The target was a YdhG-like domain-containing protein from Bacteroidota.

Target sequence: MAKTDFRDIDAYHSSFSGEPLNRMQAIRELVHRVAPEAQEVISYQIPAFKIGKQFFIYYSGFKQHLSLSHPWSEALLQAFEPELKNLKVSKAAIQFPHDQPLPLDFIERLLQFRKQEVAEKS

Starting nanobody, numbered sequentially along the chain: QVQLVESGGGLVQAGGSLRLSCGASGTTDGIALMGWYRQASGKQRELVASILRDGRPKYADSVKGRFTISRDNAKNTVYLQMNSLKPEDTAVYYCKAYEIRPHSVNSYWGQGTQVTVSS

Predicted structure:
């Protein structure tokens, strides 16, 4: 996949097919369900969502996984330690391999946690 | 709804100890993470220590080895044992709880309790 200047999330998605695309569509829909007030943007050449002036969450597709990205708080990482122990996790990214089920219930709780954090900083 | 009530703050000489308590009441079965934050005058509120329902703790670097967080699940109470206190530990200490449900996350704060460490 070549880096391009994507105008919006639809344009970003158009360069994918198959399971990576299906998973990104599921994440996009889940974000809108959790945070209907969020606005879609492209930032760092990948899909992102803002609530007001704050970045809420980023996602990106890769051949072997989907990433959710944000500079995660220590509280968030601790709260979800049981779910995160079998995933590749950094201070800014969580990877979800395509060869495992996408844990939408966990991802929803993570997004709800982020929504609470955004609300506290508003 | 969750209510948090803190106790145990006060004035102590440097090198001394205090034990903070935070009791949770209301609908507490969804509380996944409880912890202590502190805010010194003119500073941002910072995490001090936190503990999962299963008892696994985490600590800020500045308090490791001096502070111990623990919980009593039967009483829905979290404790912060603060030893070897220093003047820089002076702050208002706040209890925080995260309630995590399948479709919602909420957080709750206590009222705060003052800890003052004199030199």
């Amino acid at each position: 996949m070549a880096k391009t200047d994507f105008r919006d999330i639809d344009a970003y998605h158009s360069s994918f097919s198959g399971e990576p695309l299906n998973r990104m569509q599921a994440i996009r829909e889940l974000v809108h369900r959790v945070a209907p007030e969020a606005q879609e943007v492209i930032s760092y050449q990948i899909p992102a969502f803002k609530i007001g002036k704050q970045f809420f969450i980023y996602y990106s597709g890769f051949k072997q996984h989907l990433s959710l990205s944000h500079p995660w708080s220590e509280a968030l990482l601790q709260a979800f330690e049981p779910e995160l122990k079998n995933l590749k996790v950094s201070k800014a990214a969580i990877q979800f391999p395509h060869d495992q089920p996408l844990p939408l219930d966990f991802i929803e709780r993570l997004l709800q946690f982020r929504k609470q954090e955004v609300a506290e900083k508003s | 709804q969750v209510q948090l009530v803190e106790s145990g703050g006060g004035l102590v000489q440097a090198g001394g100890s205090l034990r903070l308590s935070c009791g949770a009441s209301g609908t507490t079965d969804g509380i996944a993470l409880m912890g202590w934050y502190r805010q010194a005058s003119g500073k941002q509120r910072e995490l001090v220590a936190s503990i999962l329902r299963d008892g696994r703790p985490k600590y800020a670097d500045s308090v490791k080895g001096r502070f111990t967080i623990s919980r009593d699940n039967a009483k829905n109470t979290v404790y912060l044992q603060m030893n070897s206190l220093k003047p820089e530990d002076t702050a208002v200490y706040y209890c925080k709880a995260y309630e995590i449900r399948p479709h919602s996350v909420n957080s709750y704060w206590g009222q705060g309790t003052q800890v003052t460490v004199s030199s």

All structures and binding outcomes here were predicted by computer, and none came from an assay.

## Candidate 1: L33H and I51V

In the starting nanobody, the first baseline, CDR1 residue L33 lay against the target's A75, Q78 and A79, while I51 in CDR2 only grazed Q78. As far as predicted binding went, L33H with I51V was severely detrimental. No reliable complex emerged. A polar histidine may have suited the alanine patch poorly, though the two mutations could not be separated.

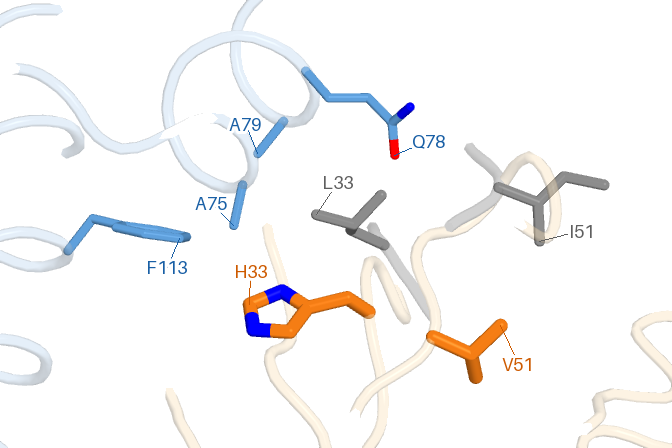
L33H and I51V near target A75, Q78 and A79, with old side chains in gray, new ones in orange and target residues in blue. Here and below, any dashes link polar atoms that lie close in one sampled model; a bond that most other predictions lack is treated as absent in the text.

## Candidate 2: S50Q and Y98L

The binder's S50 hydrogen-bonded to target Q78, and Y98 in CDR3 rested on target A75 and F113. The takeaway for S50Q with Y98L was that predicted binding deteriorated sharply. The binder's placement became uncertain. Leucine may have been too short to stand in for the aromatic ring, but glutamine could also have disturbed the bonding to Q78.

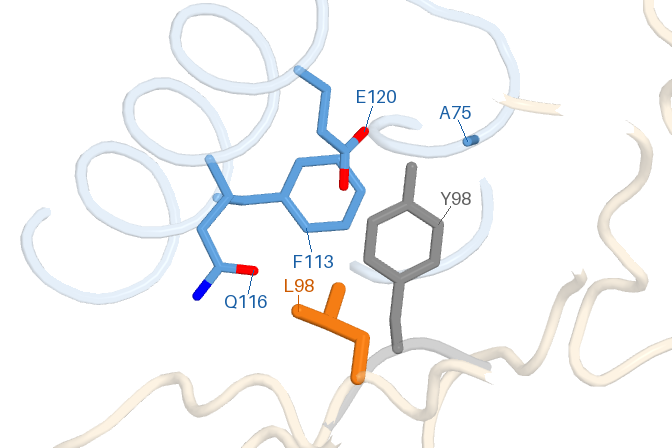
Y98L with target A75 and F113.

## Candidate 3: N106D and S107R

In CDR3, N106 brushed target Q116, and S107 hydrogen-bonded to Q116 and E120. Following N106D and S107R, the binder was predicted to bind more weakly.

D106 stayed peripheral. R107 kept the Q116 bond and formed a salt bridge with E120, which also gained a hydrogen bond from the binder's framework W109. However, binder I100 lost target F113, and binder H103 no longer pressed against E108. The loop may have shifted at a cost the new charge pair could not repay.

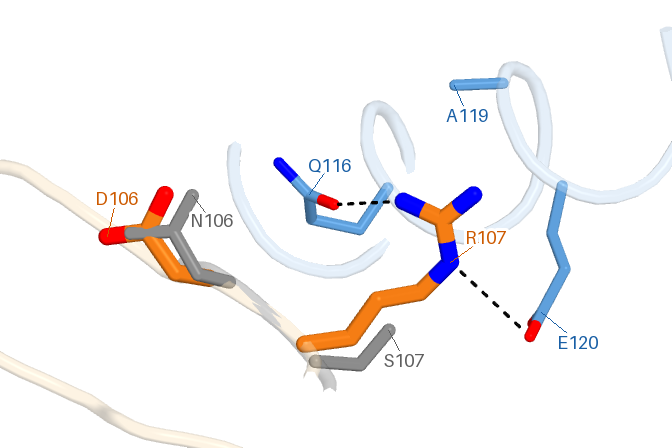
S107R and N106D with target Q116, A119 and E120.

## Candidate 4: I100L and V105P

These CDR3 residues made largely nonpolar contacts, I100 with the target's F80, R109 and F113, and V105 with Q112 and F113. With I100L and V105P, the binder was expected to bind far less strongly, and it could not be placed dependably. Leucine branches differently from isoleucine, and proline restricts the backbone, so either could have spoiled the loop's fit.

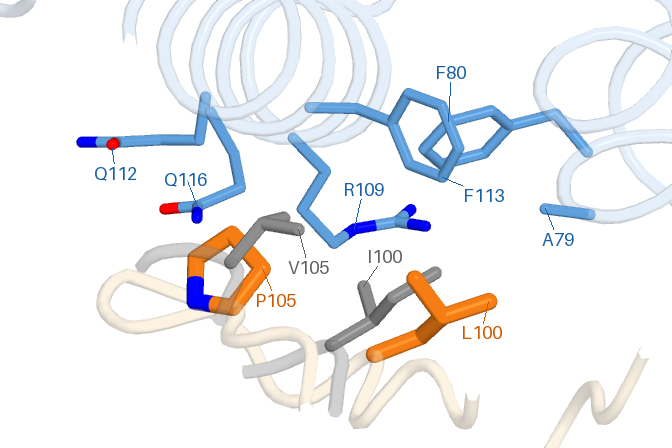
I100L and V105P with target F80, R109, Q112 and F113.

## Candidate 5: R56T and Y98L

R56 in CDR2 had a salt bridge to target E81 and a backbone hydrogen bond with Q78, while binder Y98 touched A75 and F113. For predicted binding, R56T with Y98L was very harmful. There was no trustworthy structure to inspect. Y98L had now appeared in two heavy losses, which made it a suspect, though it was never tested alone.

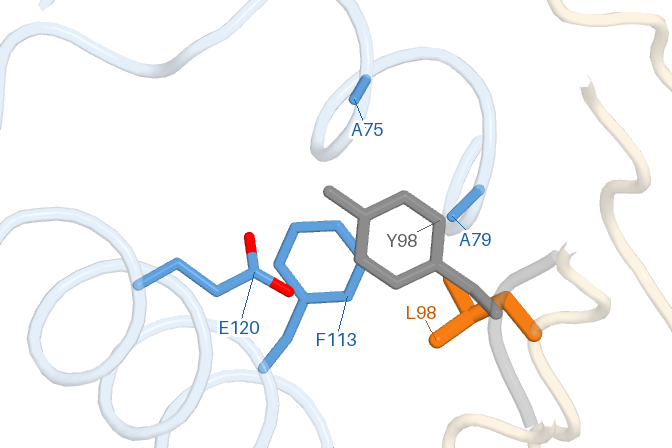
Y98L with target A75, A79 and F113.

## Candidate 6: S50R

This candidate changed only S50, the CDR2 serine hydrogen-bonded to target Q78. The takeaway for S50R was that computed binding improved, and it became the baseline.

R50 kept a hydrogen bond to Q78 and reached target A75. Elsewhere, binder Y98 lost A75 and V105 gained contact with target Q116. Arginine's length probably let it cover more of the helix while still offering a polar group to Q78.

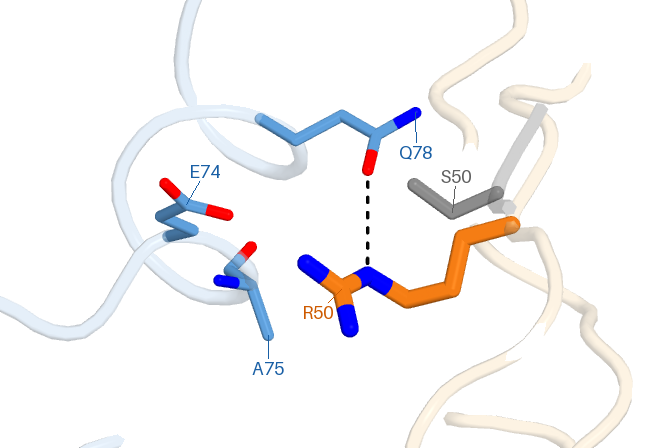
S50R with target E74, A75 and Q78.

## Candidate 7: R50E and S107Y

The binder's R50 touched target A75 and Q78, and S107 still hydrogen-bonded to Q116 and E120. Following R50E and S107Y, modelled binding was much weaker, with no convincing arrangement of the two proteins. A glutamate near the target's acidic E74 could have been repelled, although the tyrosine may have contributed too.

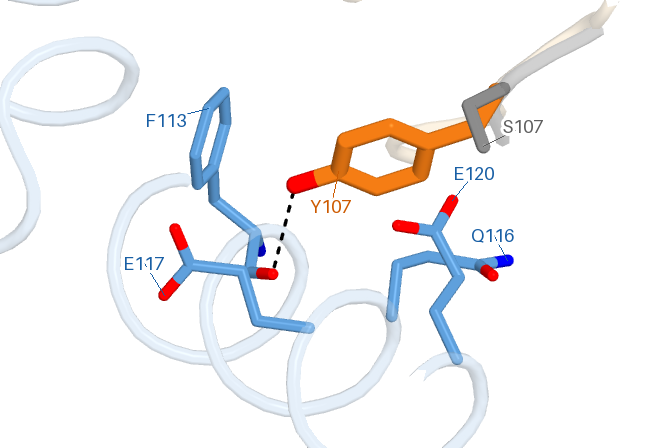
S107Y with target F113, Q116, E117 and E120.

## Candidate 8: K58R and S107F

K58 in CDR2 leaned against target Q78, while binder S107 made its polar contacts with Q116 and E120. Once given K58R and S107F, the binder was predicted to bind more strongly, and both mutations entered the baseline.

R58 stayed against Q78. F107 gave up the serine's hydrogen bonds and spread over the target's F113, Q116, E117 and E120. On the binder, V105 gained a backbone hydrogen bond with Q116, W109 bonded to E120, and Y98 regained A75 as L33 lost it. The ring's broader coverage was a plausible explanation, since even polar side chains have nonpolar stems to cover, but K58R may have shared the credit.

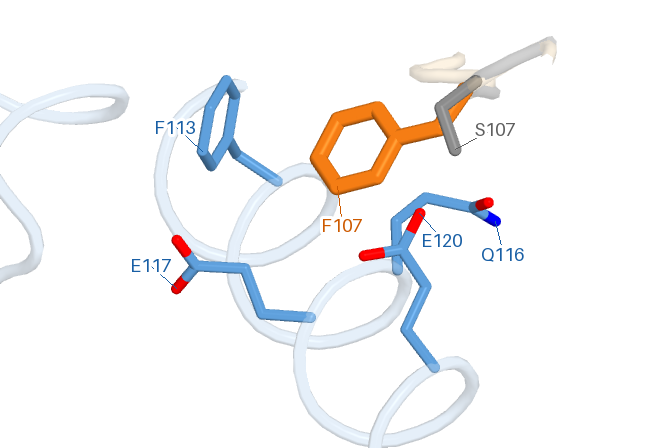
S107F with target F113, Q116, E117 and E120.

## Candidate 9: L33I and F107S

The binder's L33 now touched target Q78 and A79, and F107 covered the helix from F113 to E120. In terms of predicted binding, L33I with F107S was strongly detrimental. The complex could not be modelled with confidence. Serine had been workable at 107 earlier, so the size of the loss hinted that isoleucine's branching fitted poorly at 33.

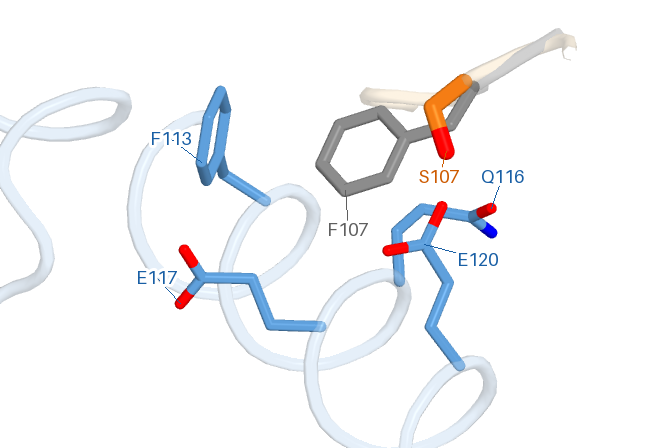
F107S laid onto the earlier design's pose, with target F113, Q116, E117 and E120.

## Candidate 10: R50S

In this baseline, binder R50 had a salt bridge to target E74 as well as its A75 contact and Q78 hydrogen bond. The takeaway for R50S was that predicted binding held about steady. The baseline kept R50.

Serine retained a hydrogen bond to Q78, while binder L33 recovered A75 and R56 formed a backbone bond with Q78. These neighbors may have compensated, suggesting that arginine's earlier advantage depended on the surrounding sequence.

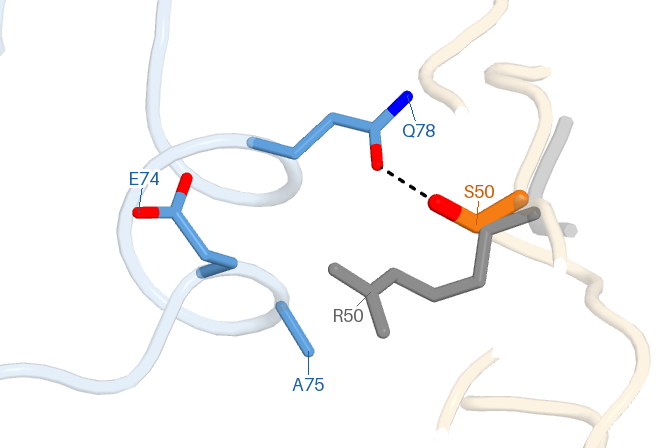
R50S with target E74, A75 and Q78.

## Candidate 11: I51V and Y98Q

Binder I51 had only a glancing contact with target Q78, whereas Y98 spanned A75 and F113. Following I51V and Y98Q, the binder was expected to bind far more weakly. No credible binding mode appeared. Like leucine, glutamine lacked the ring that probably suited this nonpolar patch. Still, I51V had also featured in an earlier large loss and could not be cleared.

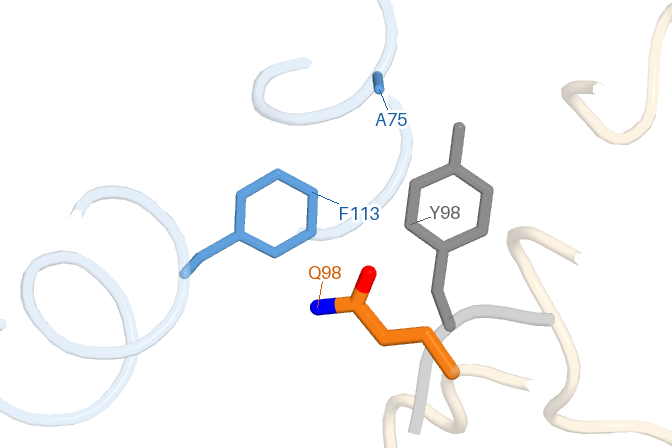
Y98Q with target A75 and F113.

## Candidate 12: I100T and N106V

The binder's I100 nestled against target F80, R109 and F113, and N106 skimmed Q116. Carrying I100T and N106V, the binder was predicted to bind much less strongly, and its position was left unresolved. A smaller, polar threonine probably fitted poorly between the phenylalanines. Together with candidate 4, this suggested a need for isoleucine's particular shape, though both candidates had a second mutation.

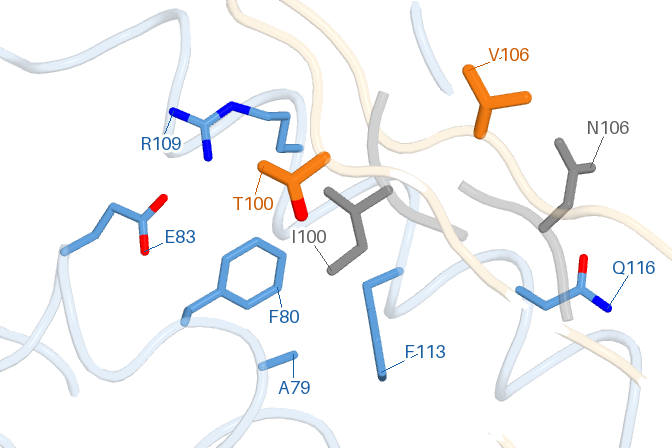
I100T and N106V with target F80, R109, F113 and Q116.

## Candidate 13: R58G

The binder's R58 lay alongside target Q78. As far as computed binding went, R58G was highly detrimental.

Glycine made no lasting contact with the target. Binder L33 also lost Q78, and W109 no longer rested against E120, at the other end of the interface. The long side chain may have steadied the whole binding orientation, or glycine may have loosened the binder's own backbone.

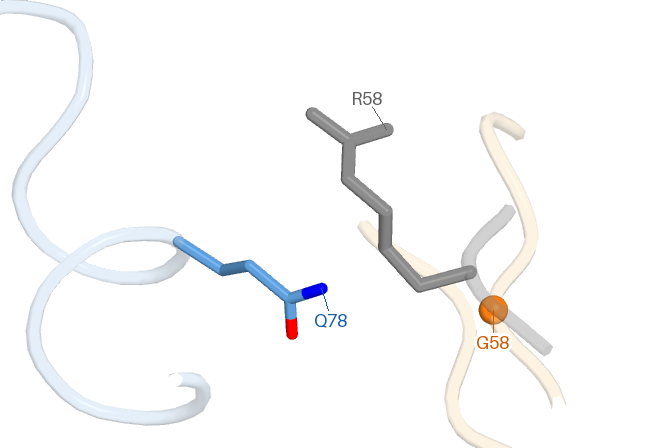
R58G with target Q78.

## Candidate 14: H103S

H103 in CDR3 sat against target E108 and hydrogen-bonded to it. The takeaway for H103S was that predicted binding deteriorated.

S103 merely grazed target Q112. Binder L33 regained A75, and V105 traded its snug contact with Q116 for one with target R109. Serine was probably too short to reach E108, leaving this part of the loop less well anchored.

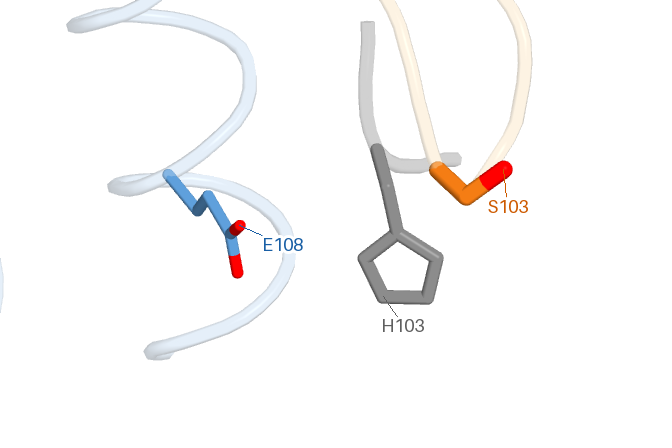
H103S with target E108.

## Candidate 15: K96R

K96, at the base of CDR3, formed a salt bridge with target E120. Following K96R, the binder was predicted to bind about as strongly as before, so the baseline kept lysine.

Arginine preserved the bridge. Binder W109 lost E120 and R50 lost E74, while R50 gained a backbone bond with Q78 and L52 reached A79. Either positive side chain seemed able to serve E120, with the other shifts roughly cancelling.

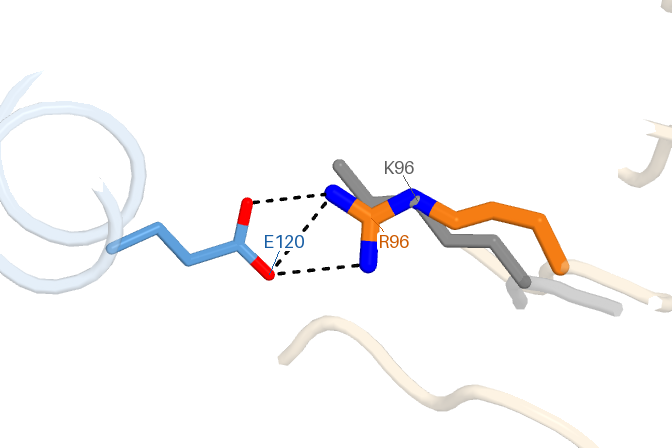
K96R with target E120.

## Candidate 16: L52T and R56S

In CDR2, L52 touched target Q78 and R56 was paired with E81. With L52T and R56S, the binder was expected to bind more strongly, and this became the baseline.

T52 stayed against Q78, and both S56 and R50 gained backbone hydrogen bonds with it. The salt bridges to target E81 and E74 disappeared, and binder W109 no longer lay against E120, though it kept its hydrogen bond. Smaller side chains may have let CDR2 settle better around Q78, but neither mutation was tested separately.

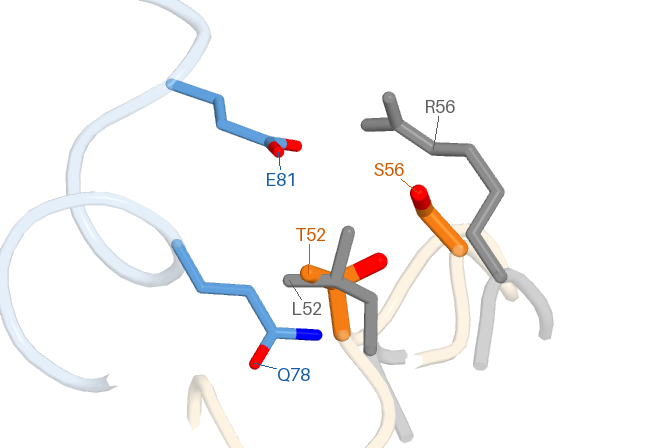
R56S and L52T with target Q78 and E81.

## Candidate 17: R58L and F107S

Binder R58 still flanked target Q78, and F107 covered F113, Q116, E117 and E120. For predicted binding, R58L with F107S was detrimental, and neither was kept.

L58 only brushed target E74 and Q78. S107 restored its hydrogen bonds to Q116 and E120, but binder V105 and W109 lost theirs to those same residues. Reduced coverage at both sites was the likely cause, in unknown proportions.

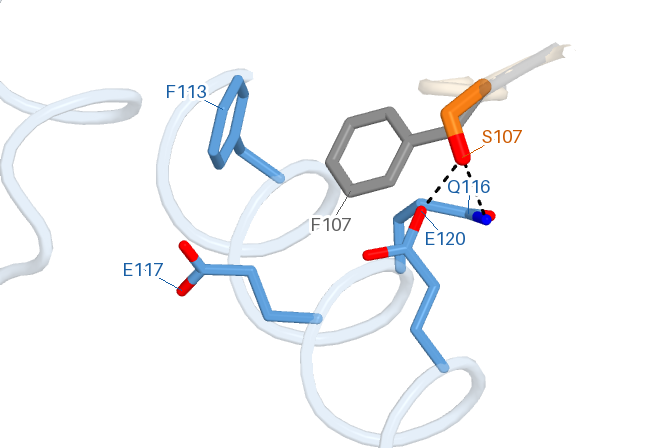
F107S with target F113, Q116, E117 and E120.

## The final design

Candidate 16 was the best overall, carrying S50R, L52T, R56S, K58R and S107F. It was predicted to bind far better than the starting nanobody, with a confidently modelled interface.

Final sequence: QVQLVESGGGLVQAGGSLRLSCGASGTTDGIALMGWYRQASGKQRELVARITRDGSPRYADSVKGRFTISRDNAKNTVYLQMNSLKPEDTAVYYCKAYEIRPHSVNFYWGQGTQVTVSS

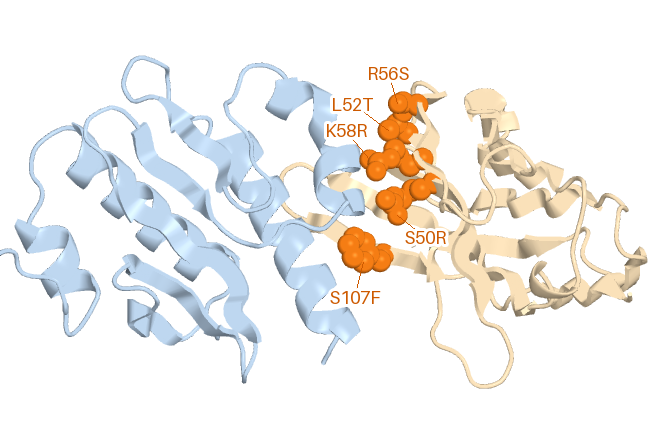
The final complex, with the target in pale blue, the binder in pale orange and side chains that differ from the start as orange spheres.

## What the predictions favored

The predictions favored a binder that engaged two helical stretches of the target. Around target Q78, they favored leucine at binder position 33, a hydrogen-bonding residue at 50, small polar residues together at 52 and 56, and a long side chain such as arginine at 58. Salt bridges to target E74 and E81 appeared dispensable.

Around target F113, they favored nonpolar coverage from the binder's Y98, I100, V105 and F107, although the evidence came from paired mutations. At the edges, they favored binder H103 against target E108, and lysine or arginine at 96 opposite E120.

The clearest changes to avoid were glycine at binder position 58 and serine at 103, each predicted to weaken binding on its own. Every candidate that replaced L33, I51, Y98 or I100 fared far worse, as did those with glutamate at 50 or proline at 105, though always alongside another mutation. Overall, close fit and backbone hydrogen bonding seemed to count for more than additional charge pairs.